# Design review: a minibinder against a DUF1810 protein

The target was a bacterial DUF1810 domain-containing protein.

Target sequence: MDDPYDLQRFVDAQNPVITQVFEELREGHKRTHWIWFVFPQIEGLGSSPTAERFAISSLAEAQAYLKHPVLSERLREATRLVNDVERRSIEEIFGYPDYMKFRSSMTLFSRATEDNQIFLEALRKYFAGEADTKTLQRI

Starting binder sequence: SNENKKELIKTIEKMARKLKRPKGRKLARQLLRAVENGAPPKEVDELAEKVLDRFYDEHPDDPLGEVFVKYLKLYMEDNGYDLLKQ

Computed backbone of the complex, before any changes:
């Protein structure tokens, strides 16, 4: 079984930019366009071709993403870097509308694993602990 | 102010002309009508997110996206709506 969800699409998109992604997050300010494939959200929320290409089809795909050795590690590290930012609002880090995509992503992945404290921490720190109801309705 | 609304409308019109795909242009016109007609701020927010997602997909480096966000924020503040508290 090679890759039933084509998770390789995320690896391919991330590989050329992942070092820059981590640098921007470490500095607390996203400057380039990578939100769709670094912090993926459940299918149905985005409306552009890029959003559709990198949409997570189901909770089962999100679970597979978190079992993927490369993608799981990158998502958790990216999330840790966001959680480590001090004295900035999530809008200052991601801007409109990407901060909402981050919330949707943290909601999705918090439901995909029991080992979810890092994703719940993001929701607590930046969104008063409130999950994205649109995501919950789709999973 | 009326000025923020006028600038937002002008910016949406520019984005609509630059959007290449029919679905994106349709969303931009829906957003335009929502702003013109004083639709609830939450409805404007949801349309704006979709339009901007498509605009950045087609034109990732075009400064018009940031100009739009600037006037959207000013317009929404005029209507008592904080984009961050959604």
């Amino acid at each position: 079984m090679d890759d039933p969800y084509d998770l390789q699409r995320f690896v391919d998109a991330q590989n050329p930019v992942i070092t820059q992604v981590f640098e921007e997050l470490r500095e607390g300010h996203k400057r380039t366009h990578w939100i769709w494939f670094v912090f993926p959200q459940i299918e149905g929320l985005g409306s552009s071709p890029t959003a559709e290409r990198f949409a997570i089809s189901s909770l089962a795909e999100a679970q597979a993403y978190l079992k993927h050795p490369v993608l799981s590690e990158r998502l958790r590290e990216a999330t840790r870097l966001v959680n480590d930012v001090e004295r900035r609002s999530i809008e200052e880090i991601f801007g409109y509308p990407d901060y909402m995509k981050f919330r949707s992503s943290m909601t999705l992945f918090s439901r995909a694993t029991e080992d979810n404290q890092i994703f719940l921490e993001a929701l607590r720190k930046y969104f008063a602990g409130e999950a994205d109801t649109k995501t919950l309705q789709r999973i | 102010s009326n000025e923020n609304k006028k600038e937002l409308i002008k910016t949406i019109e520019k984005m609509a002309r630059k959007l290449k795909r029919p679905k994106g242009r349709k969303l931009a016109r829906q957003l335009l009508r929502a702003v013109e007609n004083g639709a609830p701020p939450k409805e404007v927010d949801e349309l704006a997110e979709k339009v901007l997602d498509r605009f950045y997909d087609e034109h990732p480096d075009d400064p018009l996206g940031e100009v739009f966000v600037k006037y959207l924020k000013l317009y929404m503040e005029d209507n008592g709506y904080d984009l961050l508290k959604q």

No experiment stands behind the structures or binding outcomes described here; all are computed predictions.

## The target's Thr50 and the binder's helix 2

The predicted outcome of Asp57Glu, in the binder's helix 3, was essentially unchanged engagement of the target. Asp57 hydrogen-bonded to target Ser48 and Thr50, including the Thr50 backbone. Glutamate kept those bonds while its packing shifted from Ser48 to Thr50, and binder Asp53 came close to the like-charged target Asp98. The site appeared to accept a longer acidic side chain without benefiting from it, so the starting design remained the incumbent.

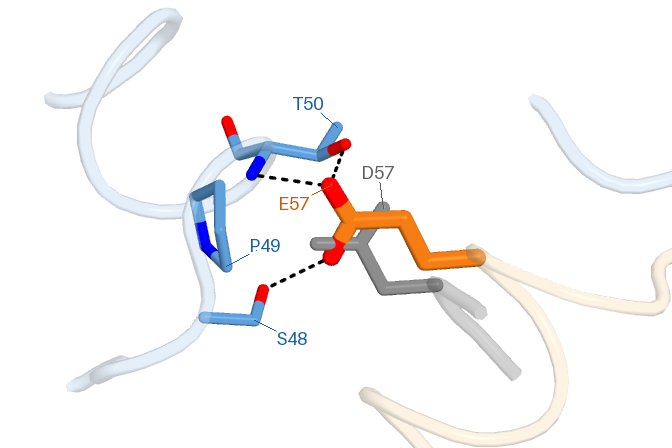
Asp57Glu is shown with the old side chain in gray, the new one in orange, and target Ser48, Pro49 and Thr50 in blue. These views use one predicted model apiece and draw its polar contacts as dashes; the discussion ignores those that don't recur across predictions.

In the Leu27Ile variant, modelled recognition of the target was intact. This helix 2 position made no lasting target contact with either residue, so moving the branch point of its hydrophobic side chain had little to act on at the interface.

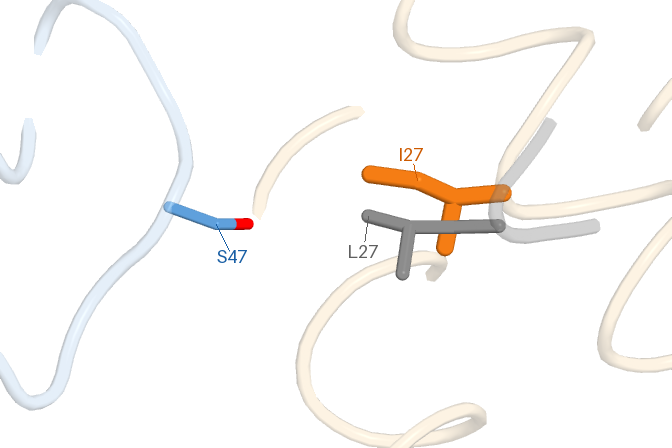
Leu27Ile is shown with target Ser47.

With Asp57Leu in place, the target was predicted to be engaged worse than by the incumbent. Leucine lay against target Trp36 and Thr50, but its hydrocarbon side chain could not replace the aspartate's hydrogen bonds. Binder Asp53 also lost its bonds to target Trp36 and Ser48 and approached target Asp98, while binder Pro60 stopped resting against target His33. The new packing apparently did not repay the lost polar contacts.

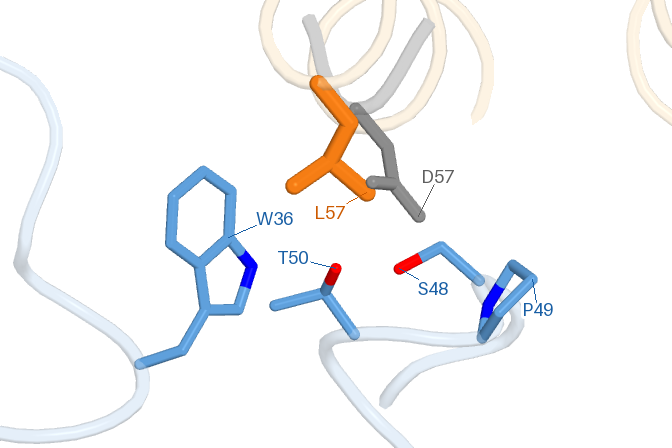
Asp57Leu is shown with target Trp36, Ser48, Pro49 and Thr50.

## The binder's tail and the target's Tyr96 and Ser47 loops

The computed outcome of Gln86Trp, at the binder's C-terminus, was no real change in engagement. Glutamine only grazed target Arg103, whereas tryptophan spread over target Tyr126, Phe127 and Ala128 and hydrogen-bonded to the Tyr126 backbone. Binder Lys50 also gained contact with target Ser47. The larger footprint brought no advantage, perhaps because a chain end is too mobile to make a good anchor.

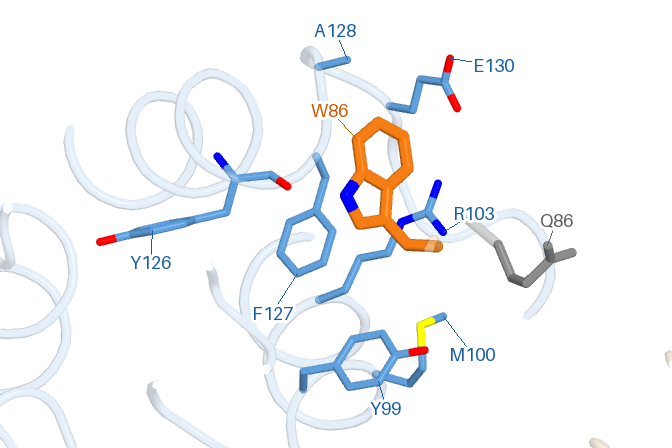
Gln86Trp is shown with target residues including Arg103, Tyr126, Phe127 and Ala128.

In the Glu49Lys variant, predicted recognition held steady. Glu49, in helix 3, had made a backbone hydrogen bond to target Tyr96 and lain against target Pro97 and Met100. Lysine leaned on Tyr96 and Pro97 but gave up Met100. Tolerance of a full charge reversal suggested that this largely nonpolar patch did not need the acid.

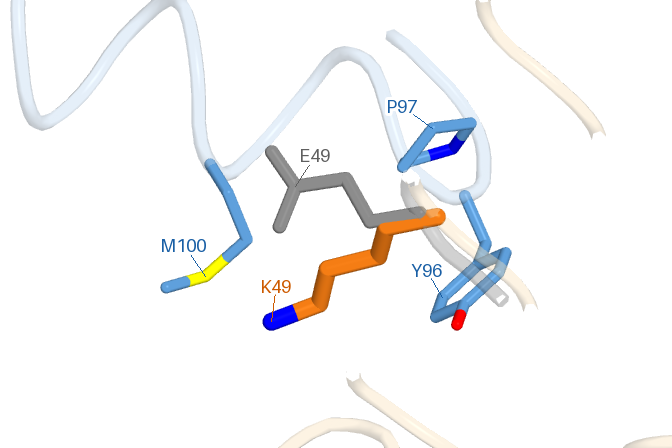
Glu49Lys is shown with target Tyr96, Pro97 and Met100.

With Arg54Lys in helix 3, modelled engagement was worse than the incumbent's. Arginine had hydrogen-bonded to the backbone of target Ser47 and rested against target Ser48. The lysine variant could not be placed reliably on the target, leaving its contacts unknown. Since both residues are positive, the shape or hydrogen-bonding geometry of arginine's flat guanidinium group probably mattered more than its charge.

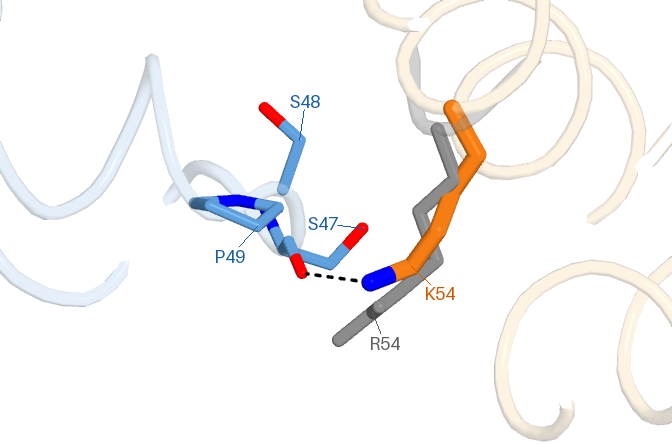
Arg54Lys is shown with target Ser47, Ser48 and Pro49.

Leu27Thr made no appreciable difference to predicted engagement. Threonine put a smaller, more polar side chain into helix 2, but like leucine it formed no persistent contact with the target.

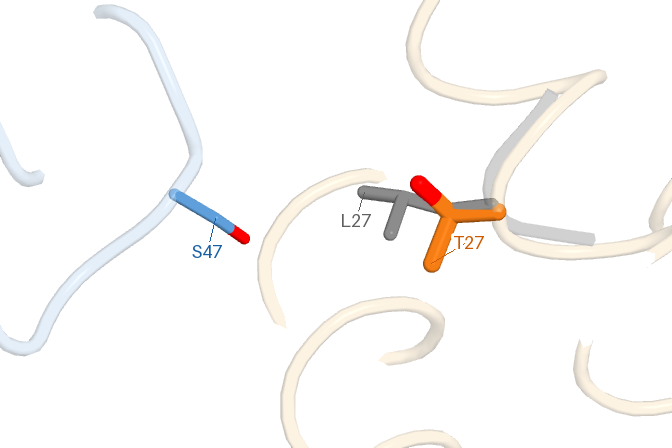
Leu27Thr is shown with target Ser47.

In the Leu27Gly variant, computed recognition was preserved. Position 27 still had no stable target contact, although binder Lys50 now settled against target Ser47. Glycine generally destabilizes helices, so this tolerance should not be read as evidence that the fold was equally stable.

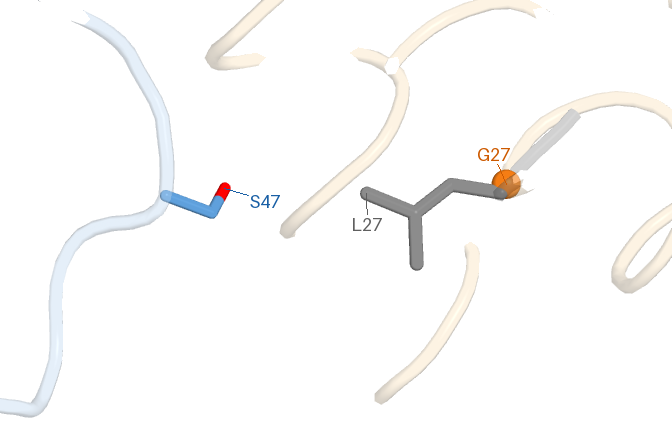
Leu27Gly is shown with target Ser47.

With Lys50Leu in helix 3, the target was expected to be engaged about as well as by the incumbent. Lysine had only brushed target Ser47, and the variant formed a backbone hydrogen bond to it. Such a bond needs no particular side chain, and the added hydrophobicity seemed to find no use. The starting design stayed the incumbent.

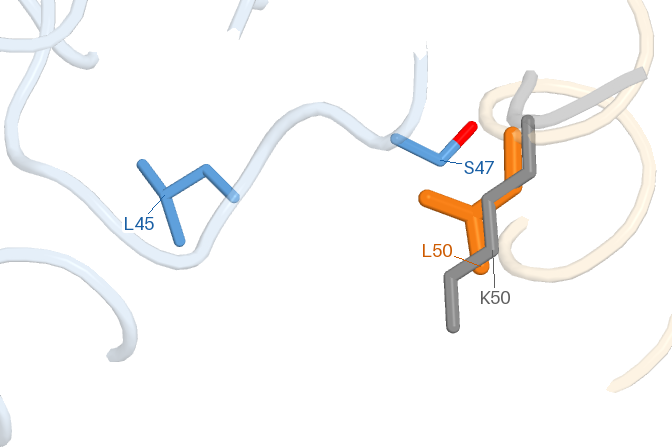
Lys50Leu is shown with target Leu45 and Ser47.

## Charged positions in the binder's helices 3 and 1

The predicted outcome of Asp57His was a large loss of engagement. Where aspartate had bonded to target Ser48 and Thr50, the histidine variant yielded no trustworthy arrangement of the complex. A bulky, mostly neutral ring was plausibly a poor substitute for a carboxylate accepting hydrogen bonds from hydroxyl groups and backbone.

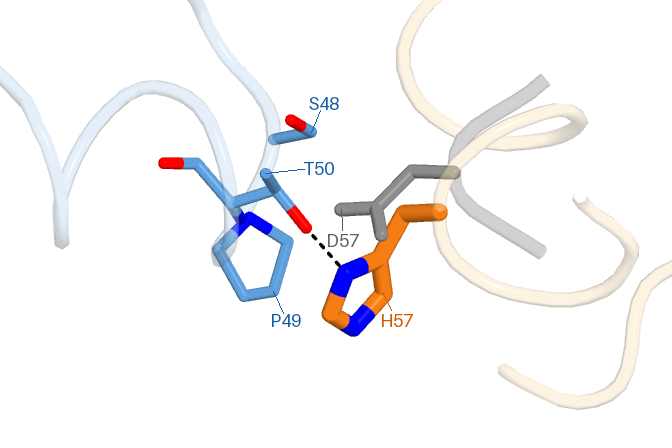
Asp57His is shown with target Ser48, Pro49 and Thr50.

In the Asp53Ala variant, modelled recognition was far poorer. Asp53, a helical turn from Asp57, had formed a salt bridge with target Lys101 and hydrogen bonds to target Trp36 and Ser48. Alanine's methyl group can supply neither kind of interaction. That was the likely cause, though the variant's placement was too uncertain for its contacts to be read.

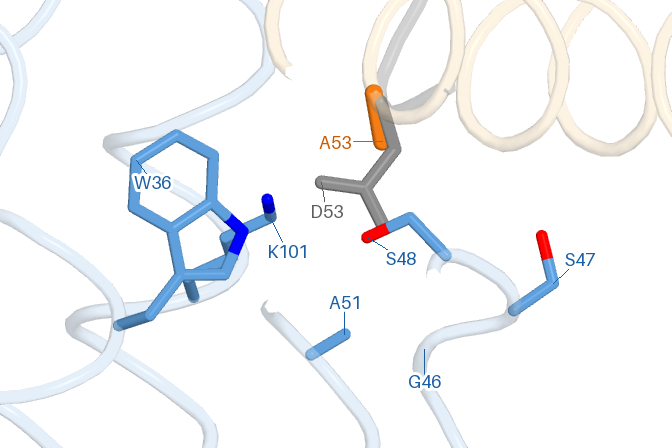
Asp53Ala is laid onto the earlier design's pose, with target residues including Trp36, Ser48 and Lys101.

With Glu49Gln in place, the target was predicted to be engaged better than by the incumbent. The backbone hydrogen bond to target Tyr96 gave way to packing against that residue, while contact with target Pro97 and Met100 was retained. A neutral side chain of glutamate's size may have suited this nonpolar patch; lysine had also removed the acid, but brought its own charge and missed Met100. This variant became the incumbent.

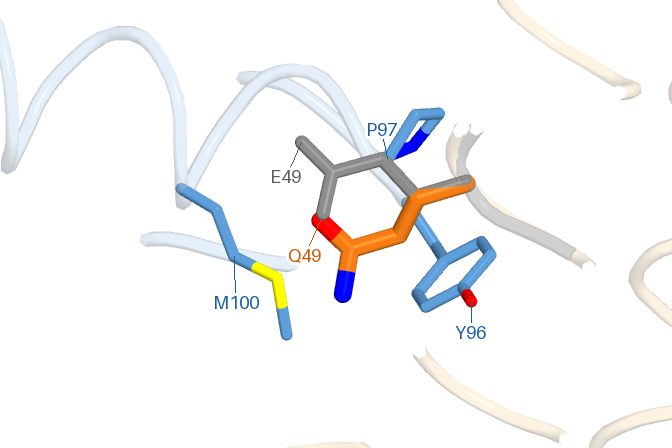
Glu49Gln is shown with target Tyr96, Pro97 and Met100.

The computed outcome of Lys18Leu, added to the Gln49 design, was engagement at about the same level. Neither residue kept contact with the target from this helix 1 position, which probably explained why removing the charge mattered so little. Lys18 was retained.

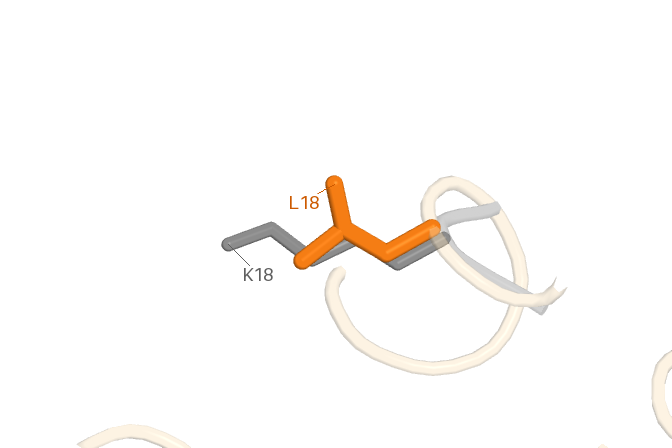
Lys18Leu is shown with no target residue near enough to be drawn.

In the Arg54His variant, predicted recognition was better. Histidine kept the packing against target Ser48 and hydrogen-bonded to the Ser47 side chain, where arginine had bonded to its backbone. Taken with the lysine result, this suggested that the target's serine loop preferred a flat hydrogen-bonding group and did not require a positive charge. His54 was carried forward with Gln49.

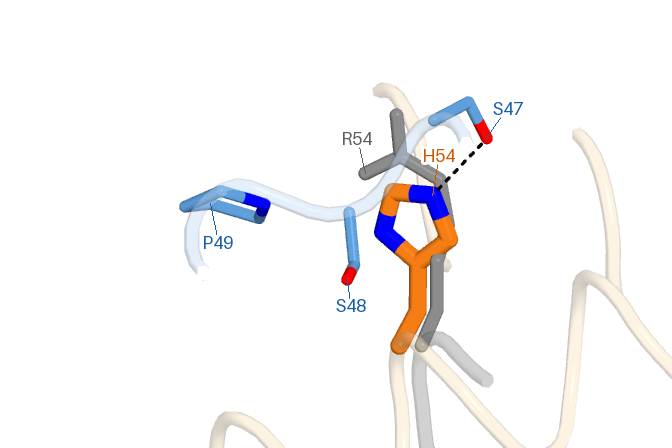
Arg54His is shown with target Ser47, Ser48 and Pro49.

## The binder's C-terminal loop

With Leu84Ala in place, modelled engagement matched the incumbent's. Leu84 had touched target Glu91 and Tyr99 in the starting design, but by this stage it rested only on Glu91. Alanine kept that contact, implying that the rest of the leucine contributed little. The change was not adopted.

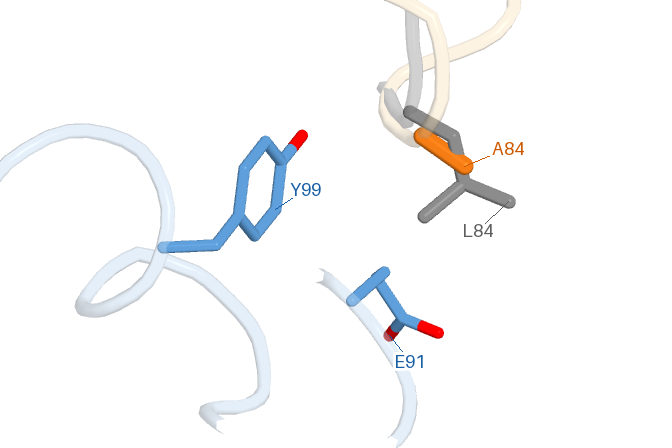
Leu84Ala is shown with target Glu91 and Tyr99.

The predicted outcome of Leu84Met was an improvement in engagement. Methionine kept the contact with target Glu91 and also reached target Tyr96 and Tyr99, while the salt bridge to Glu91 passed from binder Lys73 to binder Lys85. A flexible, unbranched, sulfur-containing chain suits aromatic surfaces and may have fitted where leucine and alanine did not, although the exchanged salt bridge could also have contributed. Met84 joined the incumbent.

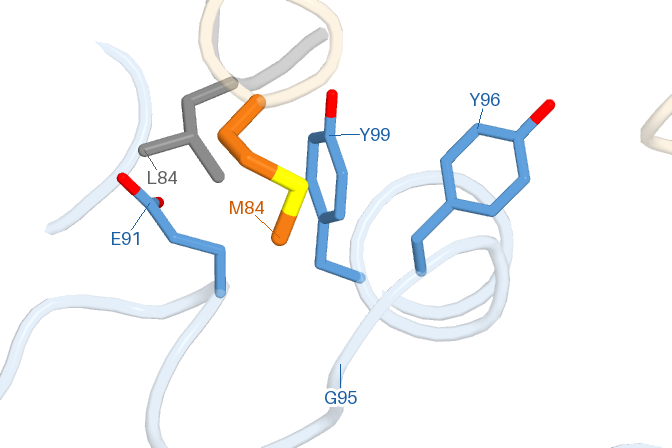
Leu84Met is shown with target Glu91, Gly95, Tyr96 and Tyr99.

## Around the target's His33, Trp36 and Pro49

In the Tyr56Ile variant, computed recognition was intact but no better. Tyrosine, in helix 3, had leaned on target His33, and isoleucine touched both His33 and target Trp36. An aromatic ring seemed unnecessary for this packing, but the incumbent kept Tyr56.

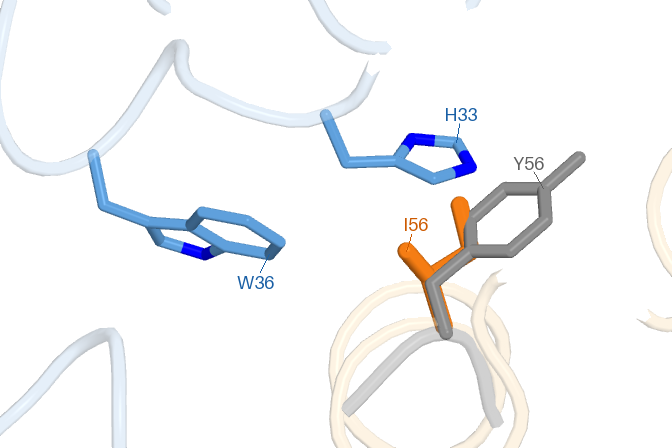
Tyr56Ile is shown with target His33 and Trp36.

With Asp57Ile in place, predicted engagement fell far below the incumbent's. Isoleucine sat against target Trp36 and Thr50, as leucine had, and forfeited the hydrogen bonds to the Thr50 side chain and backbone. Binder Asp53 regained bonds to target Trp36 and Ser48, which the incumbent by then lacked, yet this did not rescue the variant. The result again pointed to a need for the carboxylate at position 57.

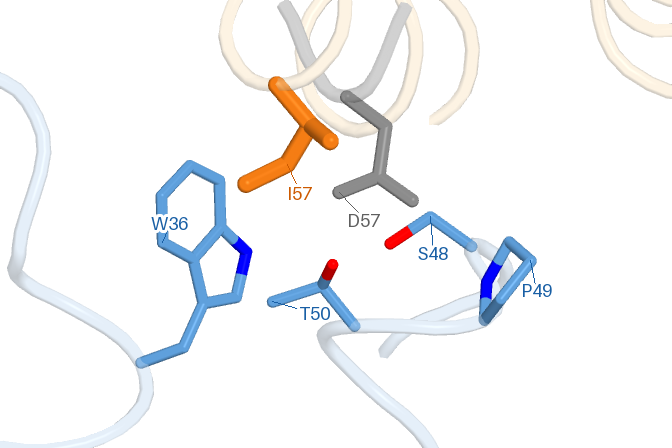
Asp57Ile is shown with target Trp36, Ser48, Pro49 and Thr50.

The modelled outcome of Arg21His, in the loop between binder helices 1 and 2, was no clear change in engagement. Arginine had skimmed target Pro49, whereas histidine packed against it, and binder His54 gained a hydrogen bond to the backbone of target Ser47. The contacts did not explain why these additions brought no benefit. Arg21 stayed.

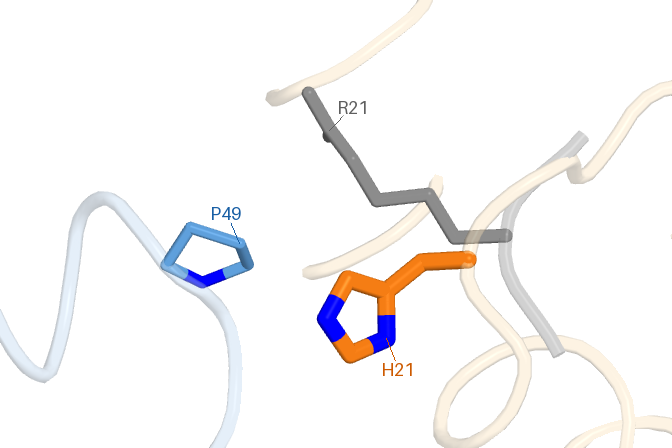
Arg21His is shown with target Pro49.

## The whole interface

The best design overall combined Glu49Gln, Arg54His and Leu84Met. It was predicted to engage the target far better than the starting design, and its interface was modelled with confidence.

Final binder sequence: SNENKKELIKTIEKMARKLKRPKGRKLARQLLRAVENGAPPKEVDELAQKVLDHFYDEHPDDPLGEVFVKYLKLYMEDNGYDLMKQ

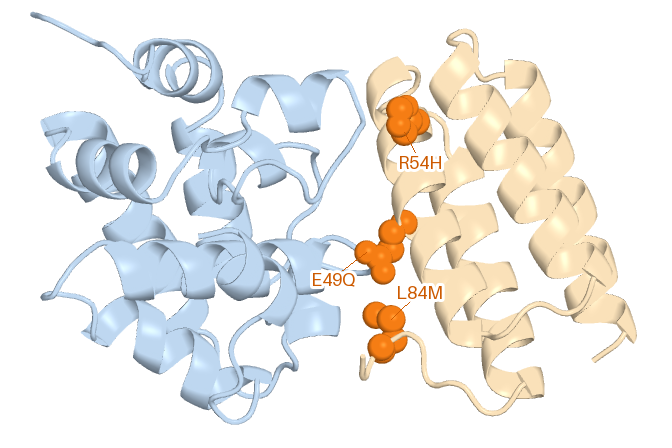
The final complex is shown with the target in pale blue, the binder in pale orange, and the side chains that differ from the start as orange spheres.

The predictions favored a binder anchored by acidic side chains on helix 3, with Asp53 paired with target Lys101 and Asp57 hydrogen-bonded to target Thr50. Glutamate was an acceptable alternative at position 57. Between these anchors, position 54 did best with histidine, a compact, flat hydrogen-bonding partner for the target's Ser47 and Ser48 loop.

Around target Tyr96, the predictions favored uncharged side chains with enough reach to pack: Gln49 across target Tyr96, Pro97 and Met100, and Met84 across target Glu91, Tyr96 and Tyr99. Binder Leu52, Val69, Leu72 and Leu83 also surrounded Tyr96, and binder Asp45 hydrogen-bonded to it. Binder Lys23, Glu46 and Lys85 formed salt bridges with target Glu52, Lys134 and Glu91, respectively. These supporting positions were never varied, so their individual importance remained untested.

The changes tried at binder positions 18, 21, 27, 50, 56 and 86 brought no predicted gain, even where they added contacts. The choices to avoid, according to the predictions, were alanine at position 53, lysine at position 54, and leucine, isoleucine or histidine in place of the acid at position 57.